The target was a transcriptional repressor from Psychrobacillus soli, possibly a single domain of it.

Target sequence: MSMMLQDRMNEISQVVIKKGYKMTVQRKITVQIFLEHPNGHLSSKEVYFLAKVKYPDVGIATIYRNLDLLTKIHIIEKTNFGNRLSFFDLCNEK

Starting nanobody (VHH), numbered sequentially along the chain: DVQLVESGGGLVQPGGSLRLSCAASESIFRNSDMAWYRQGPGEQRELVAVILRDGKNSYADSVKGRFTISRDNAKNMVYLLMSNLRPEDTAVYYCNRISREPWGQGTQVTVSS

All structures and binding outcomes here came from computed predictions, not measurements.

Mutant 1 made two substitutions in the binder, S58->M in CDR2 and R100->K in CDR3. S58 had hydrogen-bonded to the backbone of target F49 and rested against target K52, while R100 had no lasting contact. When evaluated, this mutant was predicted to bind far more weakly than its parent, the starting design. It could not be placed reliably on the target. Methionine lacks serine's hydroxyl, so a lost hydrogen bond was a plausible cause, though K100 could have contributed.

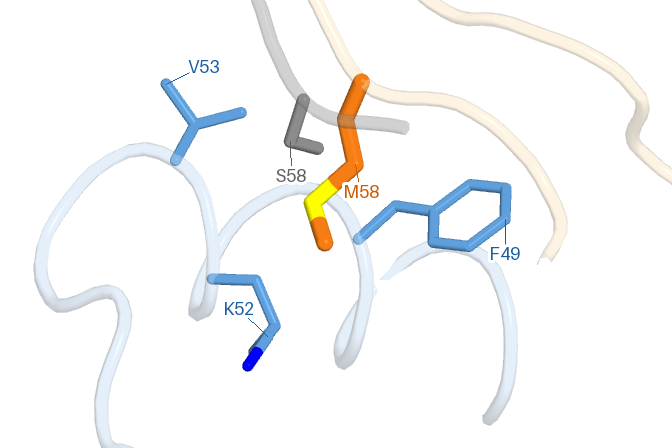
S58->M beside target F49, K52 and V53, with the old side chain in gray, the new one in orange and target residues in blue. Only one of the repeated predictions is pictured each time, with dashes for its possible hydrogen bonds; the description keeps to bonds found in a majority of the models.

Mutant 2 combined D33->S in CDR1 with I98->H in CDR3. D33 had hydrogen-bonded to target H37, and I98 had lain against target E46 and L50. With these substitutions, predicted binding was severely compromised. No dependable complex emerged. Serine may have been too short to reach H37, or the polar imidazole a poor replacement for isoleucine's hydrocarbon.

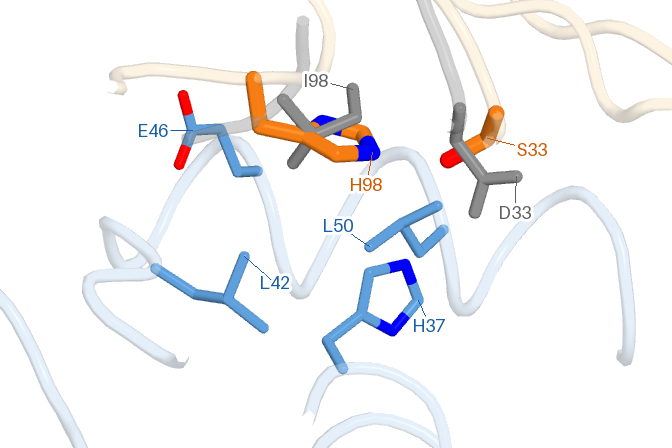
I98->H and D33->S with target H37, L42, E46 and L50.

Mutant 3 carried L52->D in CDR2, plus S99->Y and R100->K in CDR3. L52 had leaned on target V53, S99 had grazed target H41 and E46, and R100 had made no persistent contact. According to the structural model, the combination greatly decreased binding. The binding position became uncertain. A carboxylate beside nonpolar V53 could have been costly to desolvate, and tyrosine may have crowded the H41 loop.

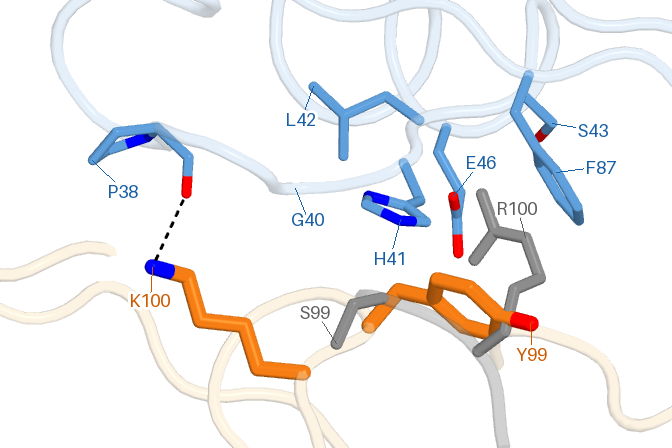
S99->Y and R100->K near target G40, H41, L42 and E46.

Mutant 4 paired V50->F in CDR2 with R100->L. V50 had sat against the ring of target F49, whereas R100 had no regular partner. For this variant, expected binding was much weaker than the parent's. The model settled on no clear arrangement. Aromatic rings can stack well, but binder L47 and A60 also bordered F49, perhaps leaving too little room for phenylalanine.

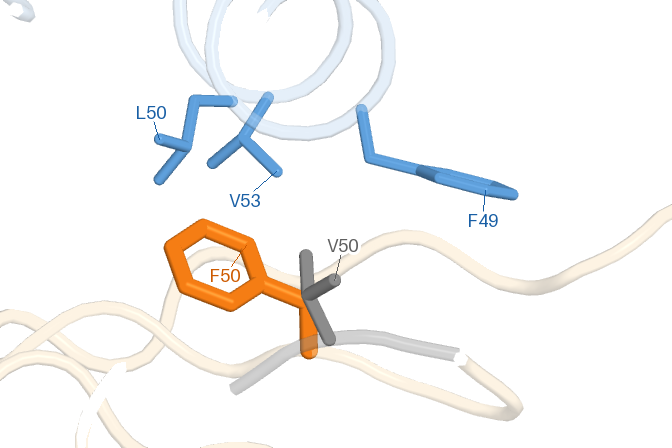
V50->F with target F49, L50 and V53.

Mutant 5 changed CDR2 with L52->K, N57->D and S58->A. L52 had contacted target V53, N57 had only brushed it, and S58 had bonded to the target F49 backbone while touching target K52. On evaluation, the mutant was predicted to bind far more weakly than the parent. Its placement was unreliable. Alanine removed the hydroxyl without adding bulk, and two new charges arrived near a nonpolar side chain; either change could have mattered.

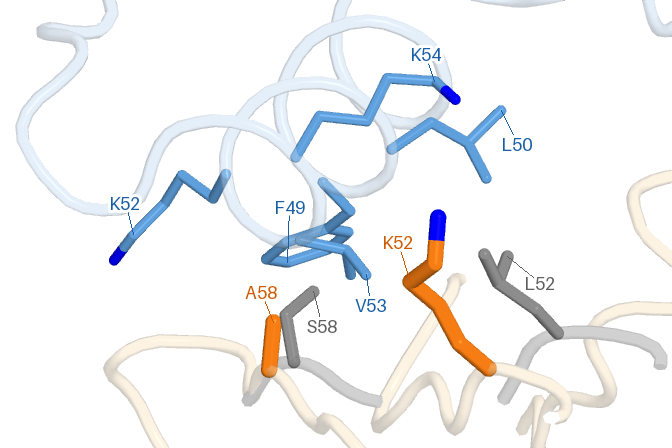
S58->A and L52->K near target F49, K52 and V53.

Mutant 6 introduced K56->G and N57->S in CDR2. K56 had rested on target V53, with N57 at the fringe of the same residue. With the pair in place, predicted binding improved, and this mutant became the parent. G56 and S57 each only skimmed V53, so the contacts did not explain the gain. Glycine's backbone freedom may have eased the CDR2 turn.

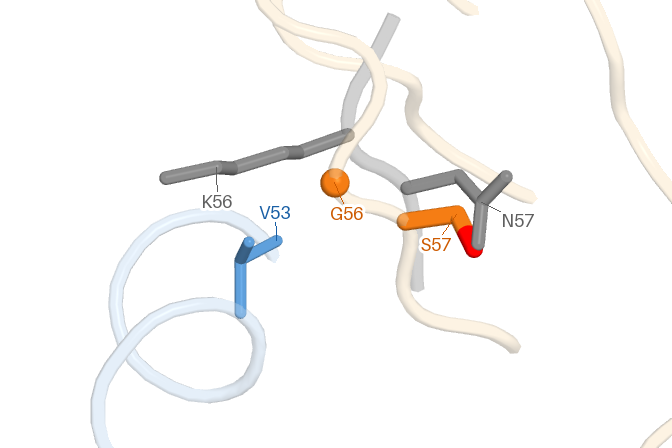
K56->G and N57->S beside target V53.

Mutant 7 added L52->V and S99->G. In the new parent, L52 had pressed against target V53 and the backbone of S99 had hydrogen-bonded to target E46. According to the model, these substitutions increased binding, and both were carried forward. V52 kept the V53 contact, while G99 lay lightly along target G40, H41, L42 and E46 without the earlier bond. Smaller residues may have let the surfaces settle together, although neither substitution was tested alone.

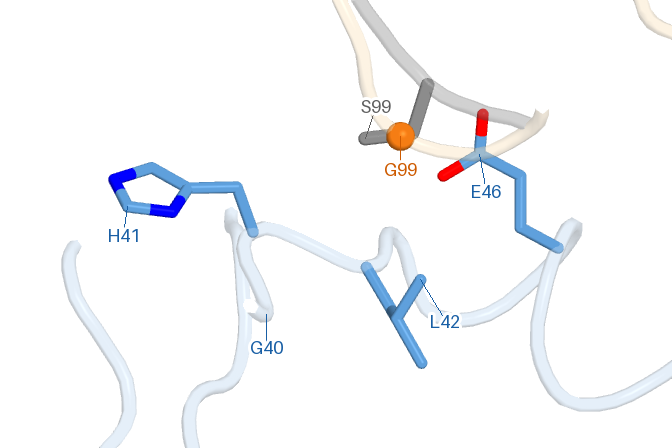
S99->G with target G40, H41, L42 and E46.

Mutant 8 comprised V52->K, S57->A and S58->D. V52 had been seated against target V53 and S57 had grazed it, while S58 had held the target F49 backbone and touched target K52. For this variant, expected binding fell far below that of the parent, mutant 7. No trustworthy complex was obtained. Aspartate might have attracted target K52, but it normally cannot donate a hydrogen bond to a backbone carbonyl as serine can. Lysine also put a charge beside V53.

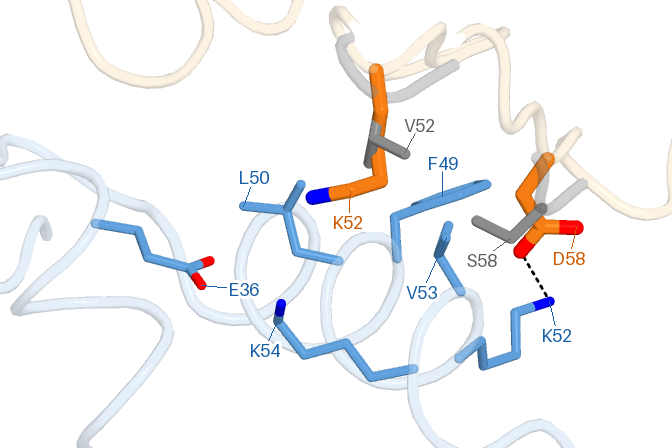
S58->D and V52->K near target F49, K52 and V53.

Mutant 9 joined S58->R with Y59->K in CDR2. S58 had bonded to the target F49 backbone and contacted target K52, and the backbone of Y59 had hydrogen-bonded to K52. Evaluation predicted much weaker binding than the parent's. R58 still lay against F49 and K52, but K59 merely brushed F49, and both hydrogen bonds were gone. Their loss, along with added positive charge near target K52, probably accounted for the drop.

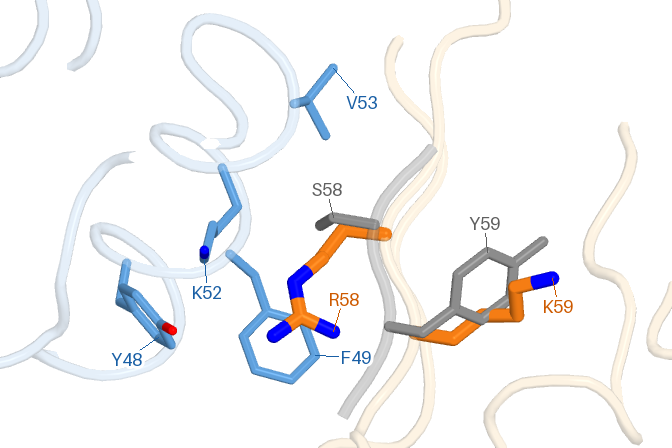
S58->R and Y59->K with target Y48, F49, K52 and V53.

Mutant 10 carried V52->A and S58->G. V52 had covered target V53, and S58 had supplied the bond to the target F49 backbone and a contact with target K52. With both substitutions, predicted binding was badly compromised. The model could not position the binder with confidence. Trimming these side chains likely gave up both nonpolar contact and the hydroxyl's hydrogen bond.

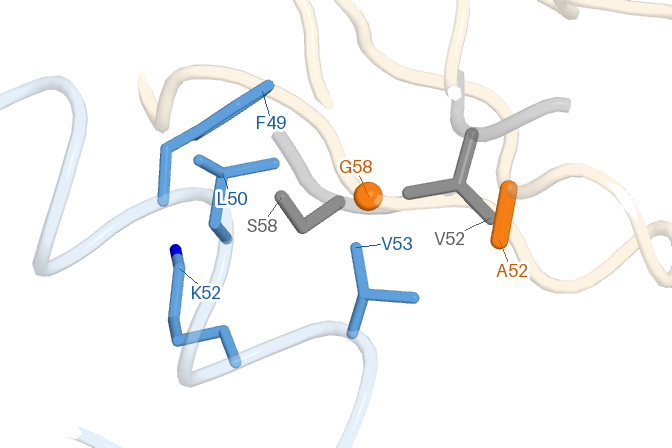
S58->G and V52->A near target F49, L50, K52 and V53.

Mutant 11 combined G56->R, Y59->M and R100->G. G56 had scarcely reached target V53, Y59 had bonded through its backbone to target K52, and R100 had no stable contact. According to the structural model, the set increased binding, making this mutant the parent. R56 lay against V53, M59 preserved the backbone bond, and G100 stayed clear of the target. Arginine's long aliphatic stem may have added useful contact, but the credit could not be divided. The bond at 59 evidently did not require tyrosine.

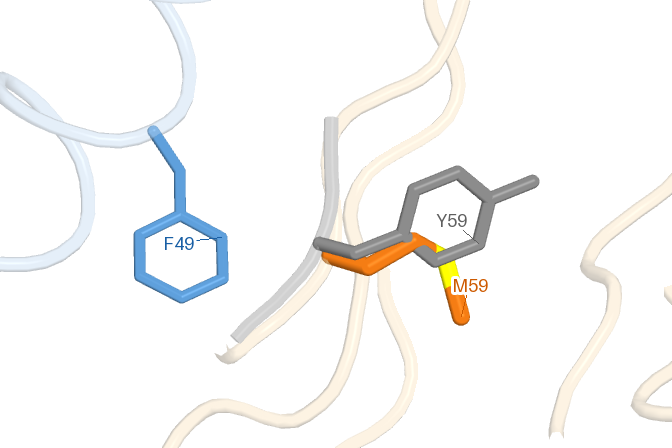
Y59->M beside target F49.

Mutant 12 made D33->N and G99->M. D33 had hydrogen-bonded to target H37 and, in this parent, also rested on target L50; G99 had skimmed target G40, H41, L42 and E46. For this variant, expected binding was far weaker than the parent's. N33 kept both interactions and M99 pressed against G40 and L42, so lost contacts were not an evident cause. The neutral amide may have been a weaker partner for H37, or methionine may have strained CDR3.

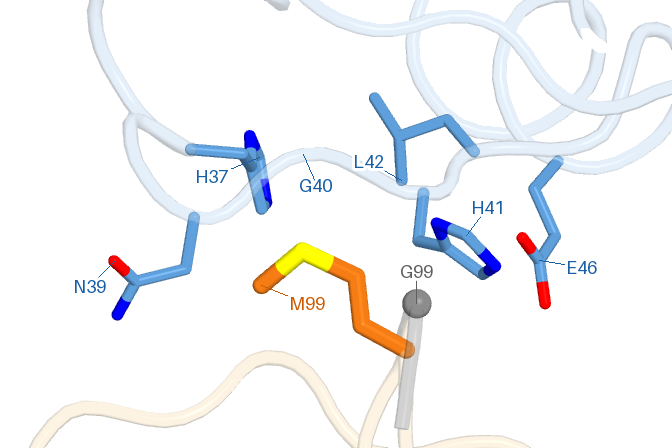
G99->M with target H37, G40, H41, L42 and E46.

Mutant 13 paired S57->M with I98->R. S57 had been in marginal contact with target V53, and I98 had leaned against target E46. When evaluated, the mutant was predicted to bind far more weakly than the parent. No reliable binding geometry was found. Arginine could in principle form a salt bridge with E46, but this spot, near target L42 and L50, may have favored a compact nonpolar side chain. An effect of M57 could not be excluded.

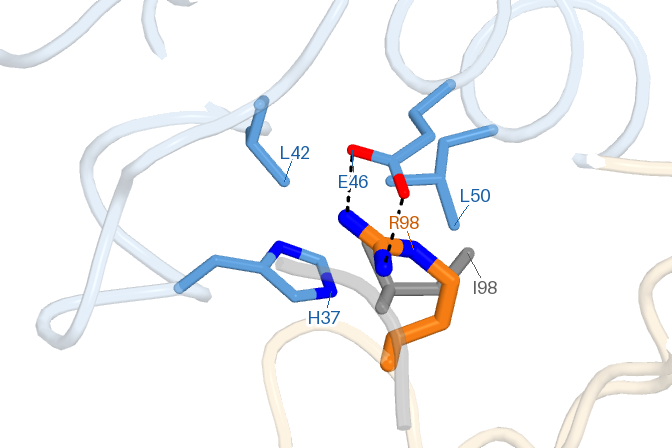
I98->R near target H37, L42, E46 and L50.

Mutant 14 combined D33->N with V52->I. D33 had bonded to target H37 and touched target L50, while V52 had sat against target V53. With these substitutions, predicted binding was heavily compromised. Both new residues kept those contacts; elsewhere, binder I98 gained contact with L50 and R56 lost its contact with V53. Isoleucine may have displaced R56. However, N33 was shared with mutant 12, which also made the missing negative charge a suspect.

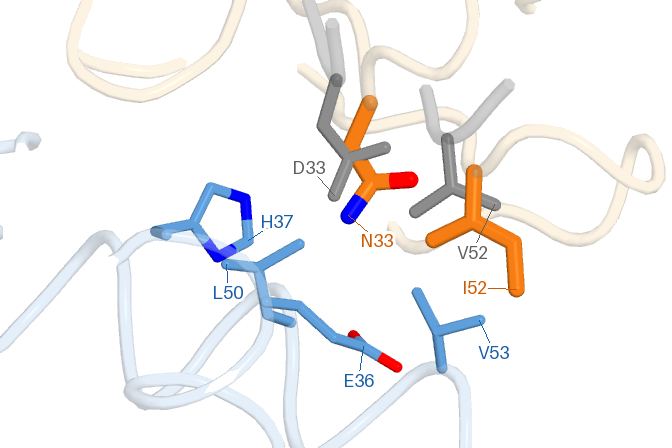
D33->N and V52->I with target E36, H37, L50 and V53.

Mutant 15 carried V50->F and G99->A. V50 had contacted target F49, and G99 had lightly touched target G40, H41, L42 and E46. According to the model, the pair sharply decreased binding. The binder's placement was again uncertain. The resemblance to mutant 4 suggested crowding by F50, although alanine could also have restricted a backbone shape open to glycine.

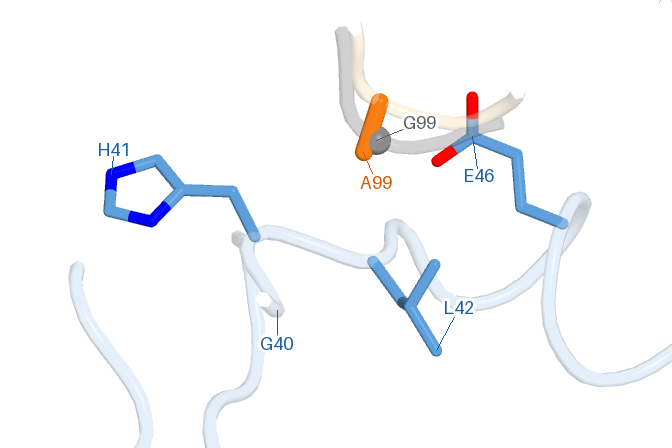
G99->A beside target G40, H41, L42 and E46.

Mutant 16 introduced V52->L and G99->N. V52 had rested on target V53, and G99 had brushed target G40, H41, L42 and E46. For this variant, expected binding was much weaker than the parent's. L52 kept the V53 contact, and N99 hydrogen-bonded to the G40 backbone and lay against H41. Meanwhile, binder D33 lost contact with target L50, and binder L47 with target K45. The new bond may have come at the cost of shifting the wider interface.

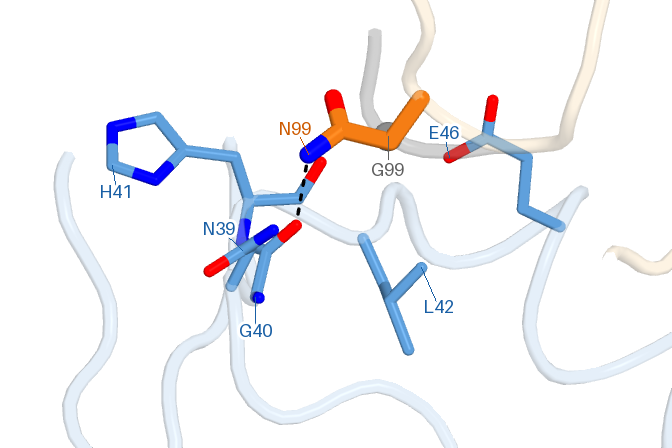
G99->N with target N39, G40, H41, L42 and E46.

The best design overall was mutant 11, predicted to bind far more strongly than the start and with a confidently modelled interface. Its net substitutions were L52->V, K56->R, N57->S, Y59->M, S99->G and R100->G.

Final sequence: DVQLVESGGGLVQPGGSLRLSCAASESIFRNSDMAWYRQGPGEQRELVAVIVRDGRSSMADSVKGRFTISRDNAKNMVYLLMSNLRPEDTAVYYCNRIGGEPWGQGTQVTVSS

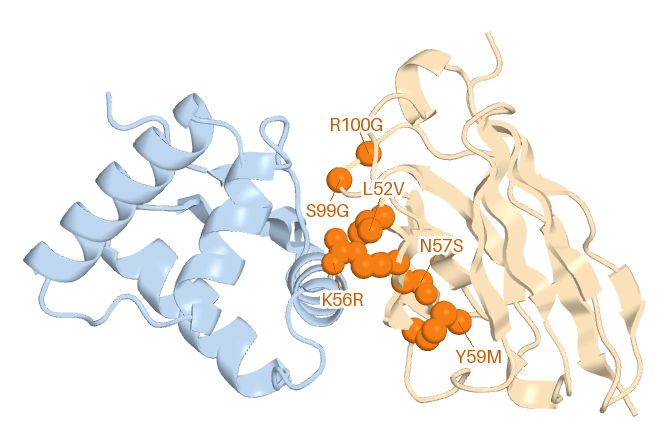
The whole final complex, with the target in pale blue, the binder in pale orange and side chains that differ from the start as orange spheres.

The predictions favored a binder that covered the target's helical face from K45 to V53 with closely fitting, largely nonpolar side chains. Binder L47, V50 and A60 surrounded target F49, with L47 also reaching K45 and E46. V52 and the long side chain of R56 met target V53, I98 met E46, and framework Q44 rested against target R84. Hydrogen bonds ran from binder D33 to H37, framework Y37 to E46, S58 to the F49 backbone, and the backbone of residue 59 to K52.

Because substitutions always came in groups, the preferences at single positions remained inferences. The predictions favored keeping serine at 58, aspartate at 33, valine at 50 and isoleucine at 98, with valine at 52 and glycine at 99. Positions 56, 57, 59 and 100 accepted some change, with the backbone bond at 59 intact in every improved mutant. They argued against charged residues at 52, an aromatic ring at 50, polar replacements at 98, larger side chains at 99 and, most consistently, loss of the serine hydroxyl at 58.